A lysine sits near the start of a helix on Mos transposase, just past a short loop, and our antibody Fv meets it with aspartates from its light chain. Everything said here about structure and binding is computed, and none of it is measured.

Here is the target: MRYTEQFKKGMARAIVAKGMDYKELSEKVGIHADTLRRWTKQYRDEVAEDQSKRKNYSDDYKKSVVKEMLLEGVTYKEMARRTGVSAPTLSYWDDRYRYEVMDDLTKESRRKKKQRYIKEMRWHRYGSSAGRYE

And here is the starting antibody: VH: QVQLVQSGAELKKPGASVKLSCKASGYNFLEYNLSWVKQATGQGLEWIGEINPLTGITYYNEKFKGRATLTADKSTSTAYMELRSLRSEDSAVYFCARLRGGRAGSIWGTGTTVTVSS VL: DIQMTQSPSSLSASVGDRVTITCKASDHISGFLAWYQQKPGQAPRLLISGASTLATGVPSRFSGSGTGKDYTLTISSLQPEDFATYYCQQYLDLPLTFGGGTKVEIK

Here is the predicted structure of the unmutated complex.
């Protein structure tokens, strides 16, 4: 039987977005698990990206989830339990956003250090002159 | 390139402690958790725990909880494992390894042999 | 904890043989499985991640497959440099766990 690319992508979506097992899907649709795995490998990134857009998750939300996994060391399994987002989709978000999240954290840390330095310089200037002027 | 360079071999007596080091280079040390893995002679691989070097948060295999302490020094990109109250069954090669997170594949350290003998 | 049961524990094979190693997880791991090769006195070397993705620099004679709980490493034509011990490892959840290993020996 010939399968359309849309049908193959639909099977990949069942695995990637719905978190179905290949054996379970194979039994449901009557297609060999090795074939389903090949199609999932072919469409994995596309399906994960499409599912993210379809659920209307904001980039800010995805980044917040990746940030939580990064800072707390939460596993994909535990984050899936917390959010209802499948582990494969979370892995895709992690892969996509990890560097950006780290970059944001680094910039935030530098910004906070600069502001403390400015406050310390203002305090030192005002504190050192307080007894002389007032 | 990407490397995890570990400290040299250790010879210890039972009851002593050992502190092993693992220096990372070629990637952002703070971006990934770093694991420690034990391999006794002729045996398999056993995960000890991991540390988040950005936050210092640790997770331990229950078998090593209370005896192993993982730390990290951001300024030197170096992770440490201290193993206390050493016994003969702690004789093993200890690896540091980056084993999860993002698309980065695993990276393994060179390994440190610890020998505990009377 | 997710236990990894690897089989066989050892096998003897000749150069050119097709070798198959299996790994069964005690729970579904959704393809979050790695395969390693280790030679005496060396650190493990990553062969495959994500159950089927070949690591950079790994020869194409290595392949991985599997779903859910059941995973397979295949060496299509064994070479002299492939005599080593092989481990599977799941990285879906903590604690991270390894299979018991498969020693591939010269027949």
């Amino acid at each position: 039987m010939r399968y359309t690319e849309q049908f193959k992508k639909g099977m990949a979506r069942a695995i990637v977005a719905k978190g179905m097992d290949y054996k379970e899907l194979s039994e449901k649709v009557g297609i060999h698990a090795d074939t389903l795995r090949r199609w999932t490998k072919q469409y994995r990134d596309e399906v994960a990206e499409d599912q993210s857009k379809r659920k209307n998750y904001s980039d800010d939300y995805k980044k917040s989830v990746v940030k939580e996994m990064l800072l707390e060391g939460v596993t994909y399994k535990e984050m899936a339990r917390r959010t209802g987002v499948s582990a494969p989709t979370l892995s895709y978000w992690d892969d996509r956003y990890r560097y950006e999240v780290m970059d944001d954290l680094t910039k935030e840390s530098r910004r906070k250090k600069k502001q403390r330095y400015i406050k310390e310089m203002r305090w030192h200037r005002y504190g050192s002159s307080a007894g002389r002027y007032e | 390139q990407v490397q995890l360079v570990q400290s040299g071999a250790e010879l210890k007596k039972p009851g002593a402690s050992v502190k092993l080091s693992c220096k990372a280079s070629g990637y952002n040390f703070l971006e990934y958790n770093l694991s420690w893995v034990k391999q006794a002679t002729g045996q398999g691989l056993e995960w000890i725990g991991e540390i988040n070097p950005l936050t210092g948060i640790t997770y331990y295999n229950e078998k090593f909880k209370g005896r192993a302490t993982l730390t990290a020094d951001k300024s030197t990109s170096t992770a440490y494992m201290e193993l206390r109250s050493l016994r003969s069954e702690d004789s093993a090669v200890y690896f540091c390894a980056r084993l999860r997170g993002g698309r980065a594949g695993s990276i393994w350290g060179t390994g440190t042999t610890v020998t505990v003998s009377s | 904890d997710i236990q990894m049961t690897q089989s066989p524990s050892s096998l003897s094979a000749s150069v050119g043989d097709r070798v198959t190693i299996t790994c069964k997880a005690s729970d579904h791991i959704s393809g979050f499985l790695a395969w390693y090769q280790q030679k005496p006195g060396q650190a493990p070397r990553l062969l495959i991640s994500g159950a089927s993705t070949l690591a950079t620099g790994v020869p194409s004679r290595f392949s991985g497959s599997g779903t859910g709980k059941d995973y397979t490493l295949t060496i299509s034509s064994l070479q002299p440099e492939d005599f080593a011990t092989y481990y599977c490892q799941q990285y879906l959840d903590l604690p991270l766990t390894f299979g018991g290993g498969t020693k591939v020996e010269i027949k």

Antibody residues carry H: for the heavy chain or L: for the light, target residues have no prefix, and numbering runs sequentially along each chain. Our lysine is Lys77, and the loop is Gly73 to Thr75. The heavy chain reaches that loop and the helices bearing Leu71 and Arg98. Each variant is compared with the current lead, the best design so far.

We begin in CDR-H3 with H:G102D, and computed binding goes down sharply. The backbone of H:Gly102 hydrogen bonds to Tyr76 and Asp94. With aspartate there, the antibody cannot be placed reliably, so we have no new contacts to read. Plausibly, a side chain crowds this close approach, and a negative charge is especially unwelcome beside Asp94 and Asp95.

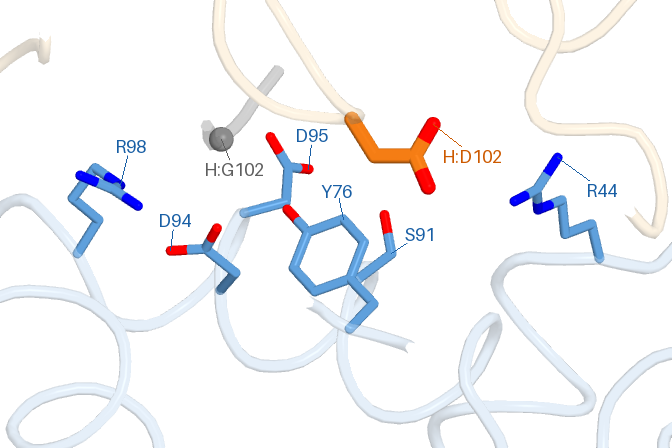
H:G102D is laid onto the earlier pose, with the old residue gray, the new one orange, and target residues including Tyr76, Asp94 and Asp95 blue. Only one of the repeated predictions is pictured each time, with dashes for its possible hydrogen bonds; some don't hold up in repeat predictions, and the text doesn't count them.

With L:F32W, in CDR-L1, predicted binding is greatly reduced. L:Phe32 rests against Tyr76, Ala87, Pro88 and Ser91, a largely nonpolar patch that suits a flat ring. The tryptophan variant yields no trustworthy arrangement of the complex. Its larger ring system may simply not fit where phenylalanine does.

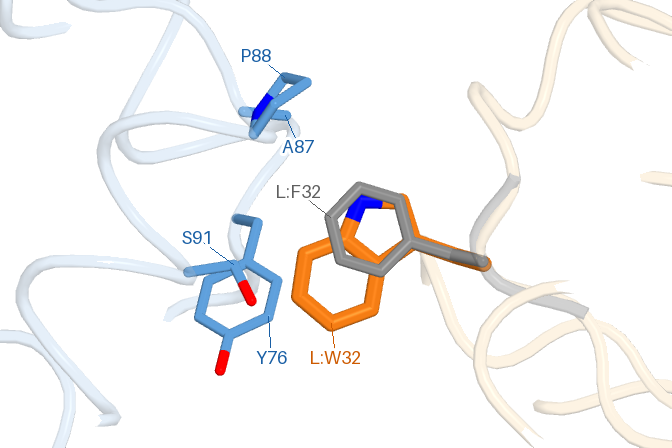
L:F32W is overlaid on the earlier pose, beside Tyr76, Ala87, Pro88 and Ser91.

Next comes H:N33Q in CDR-H1, and computed binding goes up. The asparagine only grazes Gly73, while glutamine, one methylene longer, grazes Met69 too. Elsewhere, H:Ile57 settles against Glu72 and L:Leu92 leaves Tyr76. The extra reach may help, though contacts this light do not really explain the gain. We carry this substitution forward in the current lead.

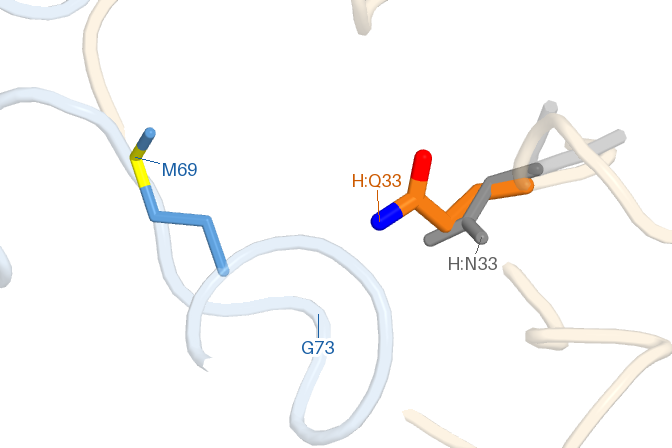
H:N33Q is shown with Met69 and Gly73.

For H:G102R, predicted binding is reduced. The arginine lies against Asp95, but the glycine's backbone hydrogen bonds to Tyr76 and Asp94 disappear, as do the bonds from H:Arg103 to Asp95 and from H:Thr55 to Leu71. Since both charges fare worse than glycine, I infer that small size or backbone freedom matters more here than matching the target's acids.

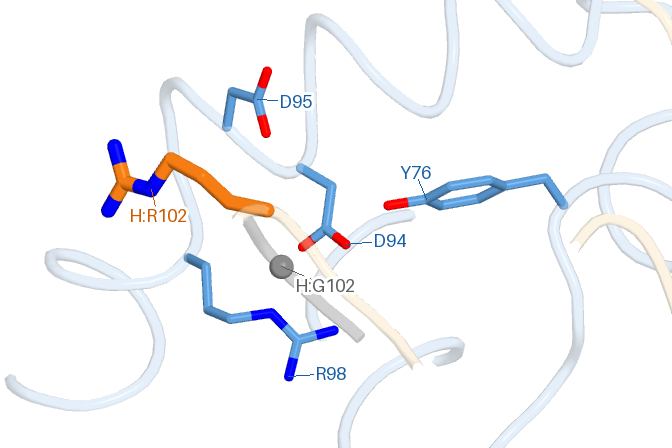
H:G102R appears among Tyr76, Asp94, Asp95 and Arg98.

In CDR-H2, H:Y59K leaves predicted binding essentially unchanged. The tyrosine hydrogen bonds to the backbone of Glu72, and the lysine bonds to that of Gly73 instead. L:Leu92 regains Tyr76, while H:Thr55 loses its bond to Leu71 and H:Ile57 comes off Glu72. It looks like an even trade, and the current lead keeps its tyrosine.

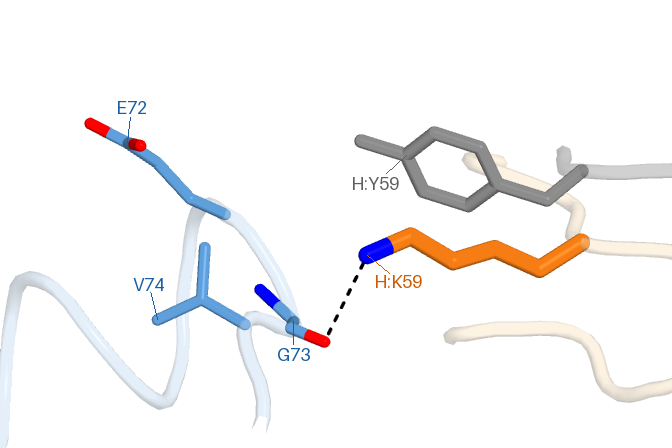
H:Y59K is drawn beside Glu72, Gly73 and Val74.

Staying in CDR-H2, we have H:E50D, where computed binding goes down a long way. The glutamate only brushes Gly73, and the shorter aspartate makes no lasting target contact. H:Glu31 and H:Tyr32 stop packing against Arg98, and H:Gly102 loses its bond to Asp94. New contacts, from H:Tyr59 to Gly73 and from the L:Gly66 backbone to Arg37, do not compensate. Perhaps the glutamate helps hold the surrounding antibody loops in position.

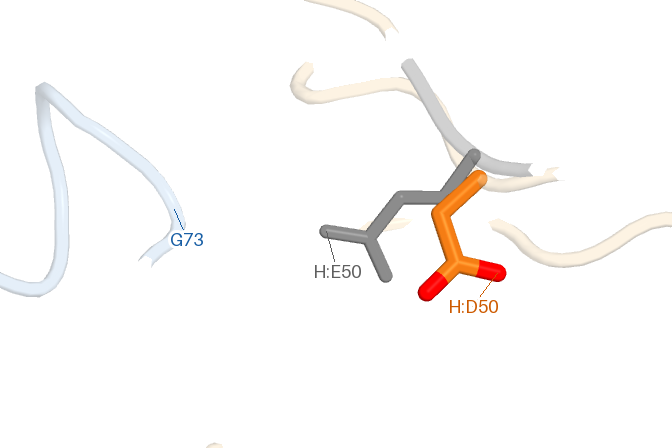
H:E50D is shown near Gly73.

Over in CDR-L3, L:L92M reduces predicted binding. Leucine leans on Lys77, and methionine keeps that contact while also reaching Ala87, so the contacts alone do not account for the loss. One possibility is that a flexible, unbranched side chain costs more to hold still.

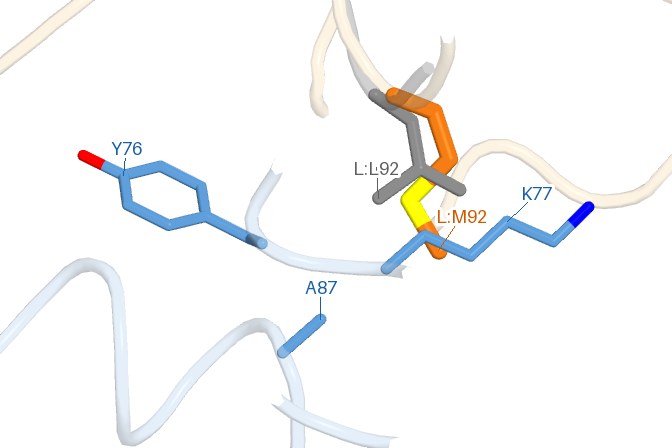
L:L92M appears with Tyr76, Lys77 and Ala87.

Two positions along is L:L94Y, and computed binding goes down steeply. L:Leu94 sits against Thr75 in the target's loop, whereas the tyrosine variant has no dependable placement on the target. A long, rigid ring is probably hard to accommodate at this spot.

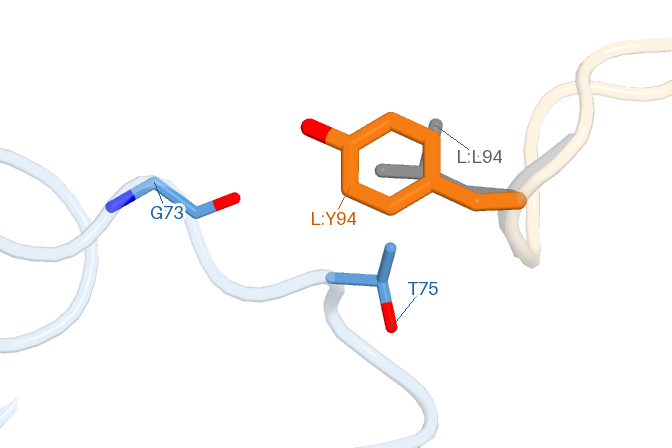
L:L94Y is superimposed on the earlier pose, near Gly73 and Thr75.

At the same position, L:L94R gives reduced predicted binding. Arginine keeps the Thr75 contact and hydrogen bonds to the backbone of Gly73, but H:Arg100 loses its own bond to that backbone. H:Leu54 gains Leu70, while the H:Thr55 bond to Leu71 and the H:Ile57 contact with Glu72 go. The arginines may be competing for one partner. Together with tyrosine, this suggests that the position prefers a compact nonpolar residue.

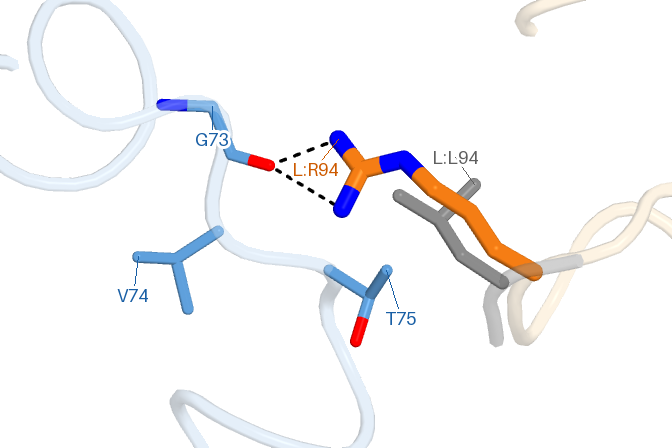
L:L94R is drawn with Gly73, Val74 and Thr75.

Now take L:D27K, a charge reversal in CDR-L1: computed binding goes down. The aspartate forms a salt bridge with Lys77, and its replacement puts a positive charge next to that same lysine. Attraction turning into repulsion is the natural reading, although the backbone bond from H:Arg103 to Asp95 is lost as well.

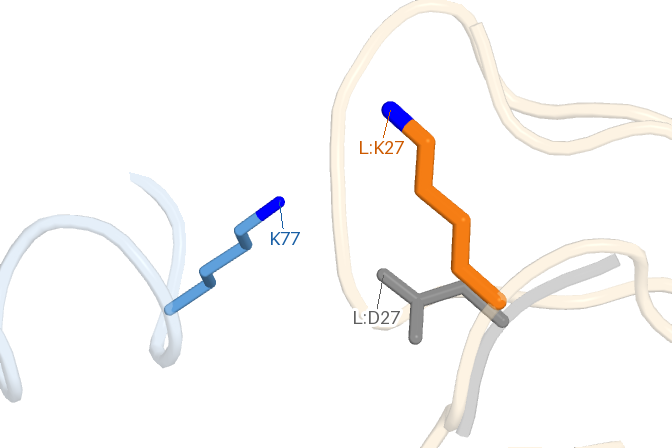
L:D27K is shown beside Lys77.

Back in CDR-L3, with L:D93G, predicted binding is reduced. L:Asp93 hydrogen bonds to Thr75, lies along Lys77 and pairs with its charge. Glycine hardly reaches either residue. L:Leu92 picks up Tyr76 and a backbone-to-backbone bond with Lys77, but the L:Asp27 salt bridge and the H:Gly102 bonds to Tyr76 and Asp94 vanish. The missing carboxylate is a likely cause, perhaps along with a looser loop.

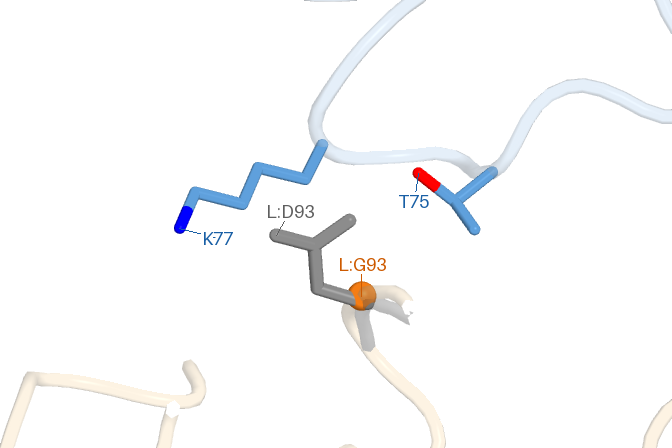
L:D93G appears with Thr75 and Lys77.

For L:D93A, computed binding also goes down. Alanine makes only glancing contact with Thr75 and Lys77, and L:Leu92 again gains Tyr76. This time nothing is lost elsewhere, which points more directly to the aspartate's own hydrogen bond, packing and salt bridge as what matters.

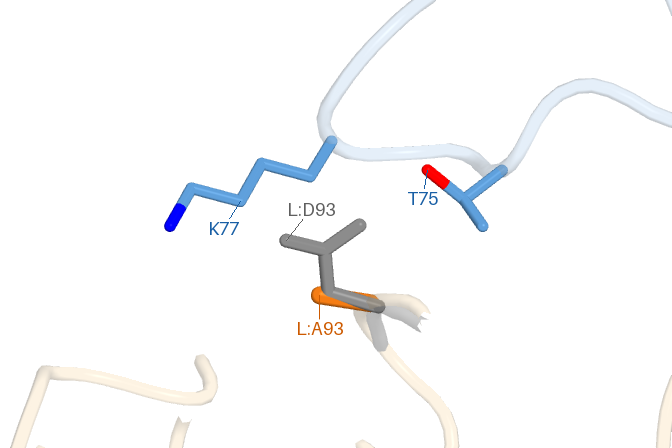
L:D93A is drawn next to Thr75 and Lys77.

Returning to CDR-H1, we have H:E31V, and predicted binding is improved. Like the glutamate, valine bonds to Arg98 through its backbone and nestles against Arg98, Tyr99 and Met102. H:Tyr32 now reaches Tyr99, though the H:Thr55 bond to Leu71 and the H:Ile57 contact with Glu72 drop out. Notice that the glutamate shows no salt bridge to Arg98. Its side chain seems to serve as packing, which valine can supply without drawing a charge out of water. This variant becomes the current lead.

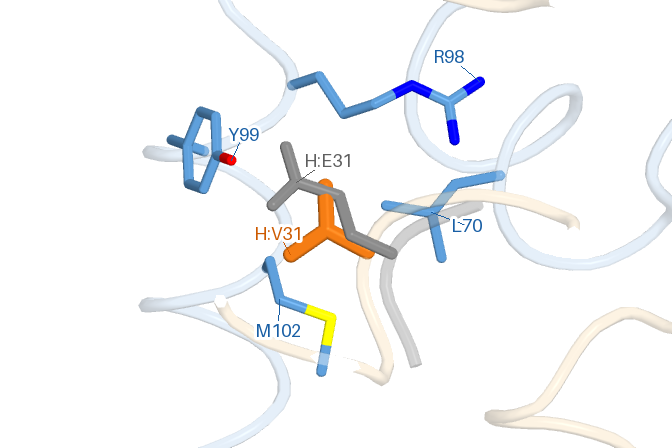
H:E31V is shown among Leu70, Arg98, Tyr99 and Met102.

With H:G101A in CDR-H3, computed binding goes up. The glycine skims Tyr76 and Asp94, and the alanine has no consistent target contact at all. H:Thr55 recovers its bond to the Leu71 backbone, while L:His28 parts from Asp21. Direct contacts do not explain the gain, but alanine restricts the backbone and may steady the loop. It joins H:Gln33 and H:Val31 in the current lead.

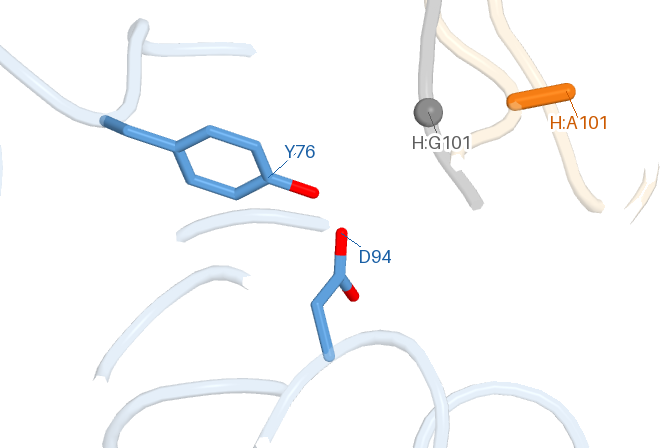
H:G101A appears with Tyr76 and Asp94.

Then comes H:V31L, for which predicted binding stays about the same. Leucine retains the backbone bond to Arg98 and the contacts with Tyr99 and Met102, but no longer packs against Arg98. Its neighbours give up contacts too, H:Leu30 with Met102 and H:Tyr32 with Tyr99. The patch appears to accept either aliphatic residue without rewarding extra size, and valine stays.

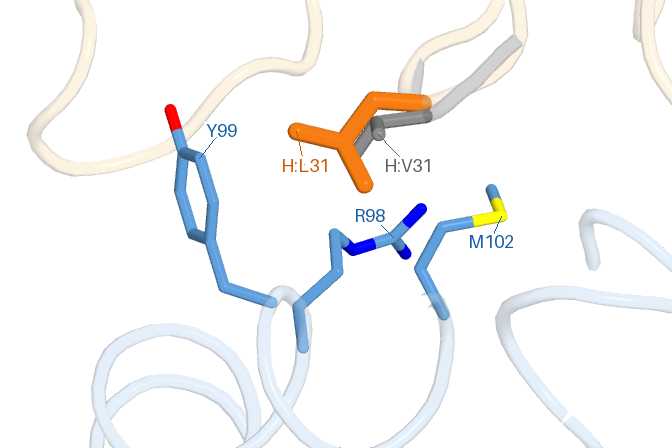
H:V31L is drawn beside Arg98, Tyr99 and Met102.

In CDR-H2, H:N52R sends computed binding down. The asparagine hydrogen bonds to the backbone at Leu70 and Leu71. Arginine keeps only the Leu70 bond and stretches across Leu71, Glu72 and Gly73. Apparently, a short amide matched to the backbone at this helix end is worth more than the added surface of a long, flexible chain.

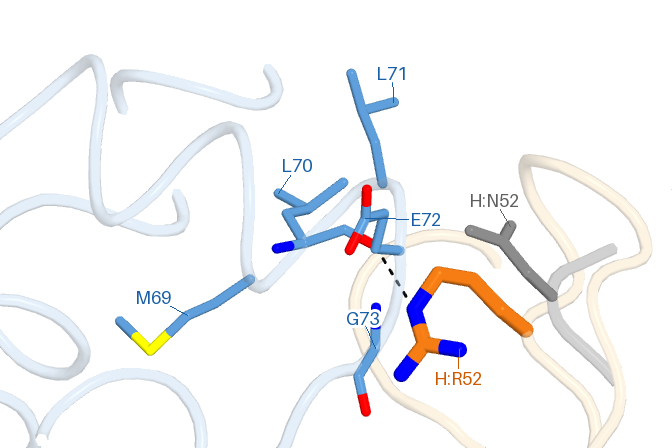
H:N52R is shown along the stretch from Met69 to Gly73.

In CDR-L3, with L:D93L, predicted binding is heavily reduced. The aspartate's interactions with Thr75 and Lys77 are gone, and leucine finds no stable contact in their place. The antibody shifts on the target, and H:Arg103 stops packing against Asp95. Glycine and alanine also remove the carboxylate, so the larger loss may come from adding greasy bulk at a polar site.

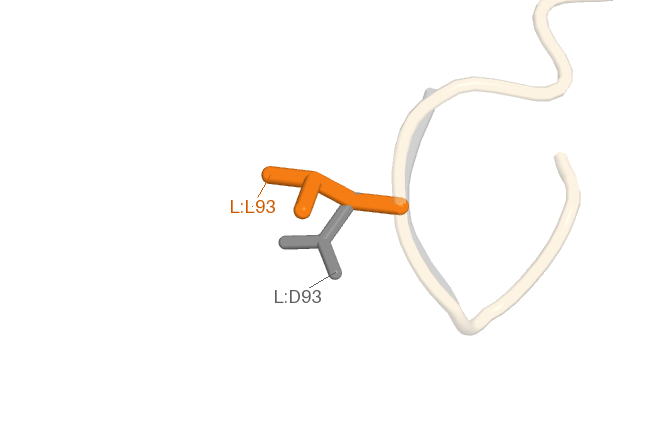
L:D93L is shown with the old binder laid onto the new pose and no target residue near enough to draw.

The best design overall therefore carries H:N33Q, H:E31V and H:G101A. Its predicted binding is greatly improved over the start, and its interface is modelled with confidence.

Here is its sequence: VH: QVQLVQSGAELKKPGASVKLSCKASGYNFLVYQLSWVKQATGQGLEWIGEINPLTGITYYNEKFKGRATLTADKSTSTAYMELRSLRSEDSAVYFCARLRAGRAGSIWGTGTTVTVSS VL: DIQMTQSPSSLSASVGDRVTITCKASDHISGFLAWYQQKPGQAPRLLISGASTLATGVPSRFSGSGTGKDYTLTISSLQPEDFATYYCQQYLDLPLTFGGGTKVEIK

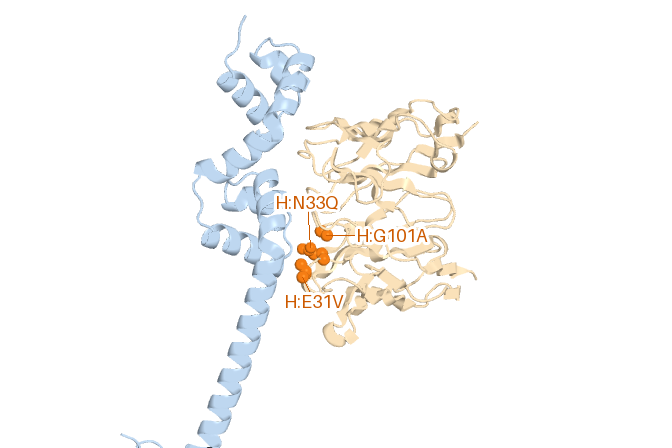
The whole final complex has the target in pale blue, the binder in pale orange, and the side chains changed by H:E31V, H:N33Q and H:G101A as orange spheres.

So what does this target want from a binder? Around Lys77, the predictions favor negative charge, above all L:Asp93, which also bonds to Thr75. They prefer aspartate to lysine at L:27 too, although that salt bridge is not a feature of the final model. Nearby, they favor nonpolar residues of the original size and shape: L:Leu92 against Lys77, L:Leu94 against Thr75, and L:Phe32 on the patch around Tyr76 and Pro88.

On the helix bearing Arg98, Tyr99 and Met102, they favor an aliphatic residue such as H:Val31, flanked by H:Leu30 and H:Tyr32. From Leu70 to Val74, the target offers its backbone for hydrogen bonds, which the final model supplies through H:Asn52, H:Thr55, H:Tyr59 and H:Arg100, while H:Arg103 holds Asp95. Positions with little direct contact in that model matter as well, and there the preferences are H:Gln33, H:Glu50, H:Ala101 and H:Gly102.

The predictions argue against charged side chains at H:102, bulkier residues at L:32, L:94 and H:52, methionine at L:92, a shorter acid at H:50, and taking away the aspartates that face Lys77.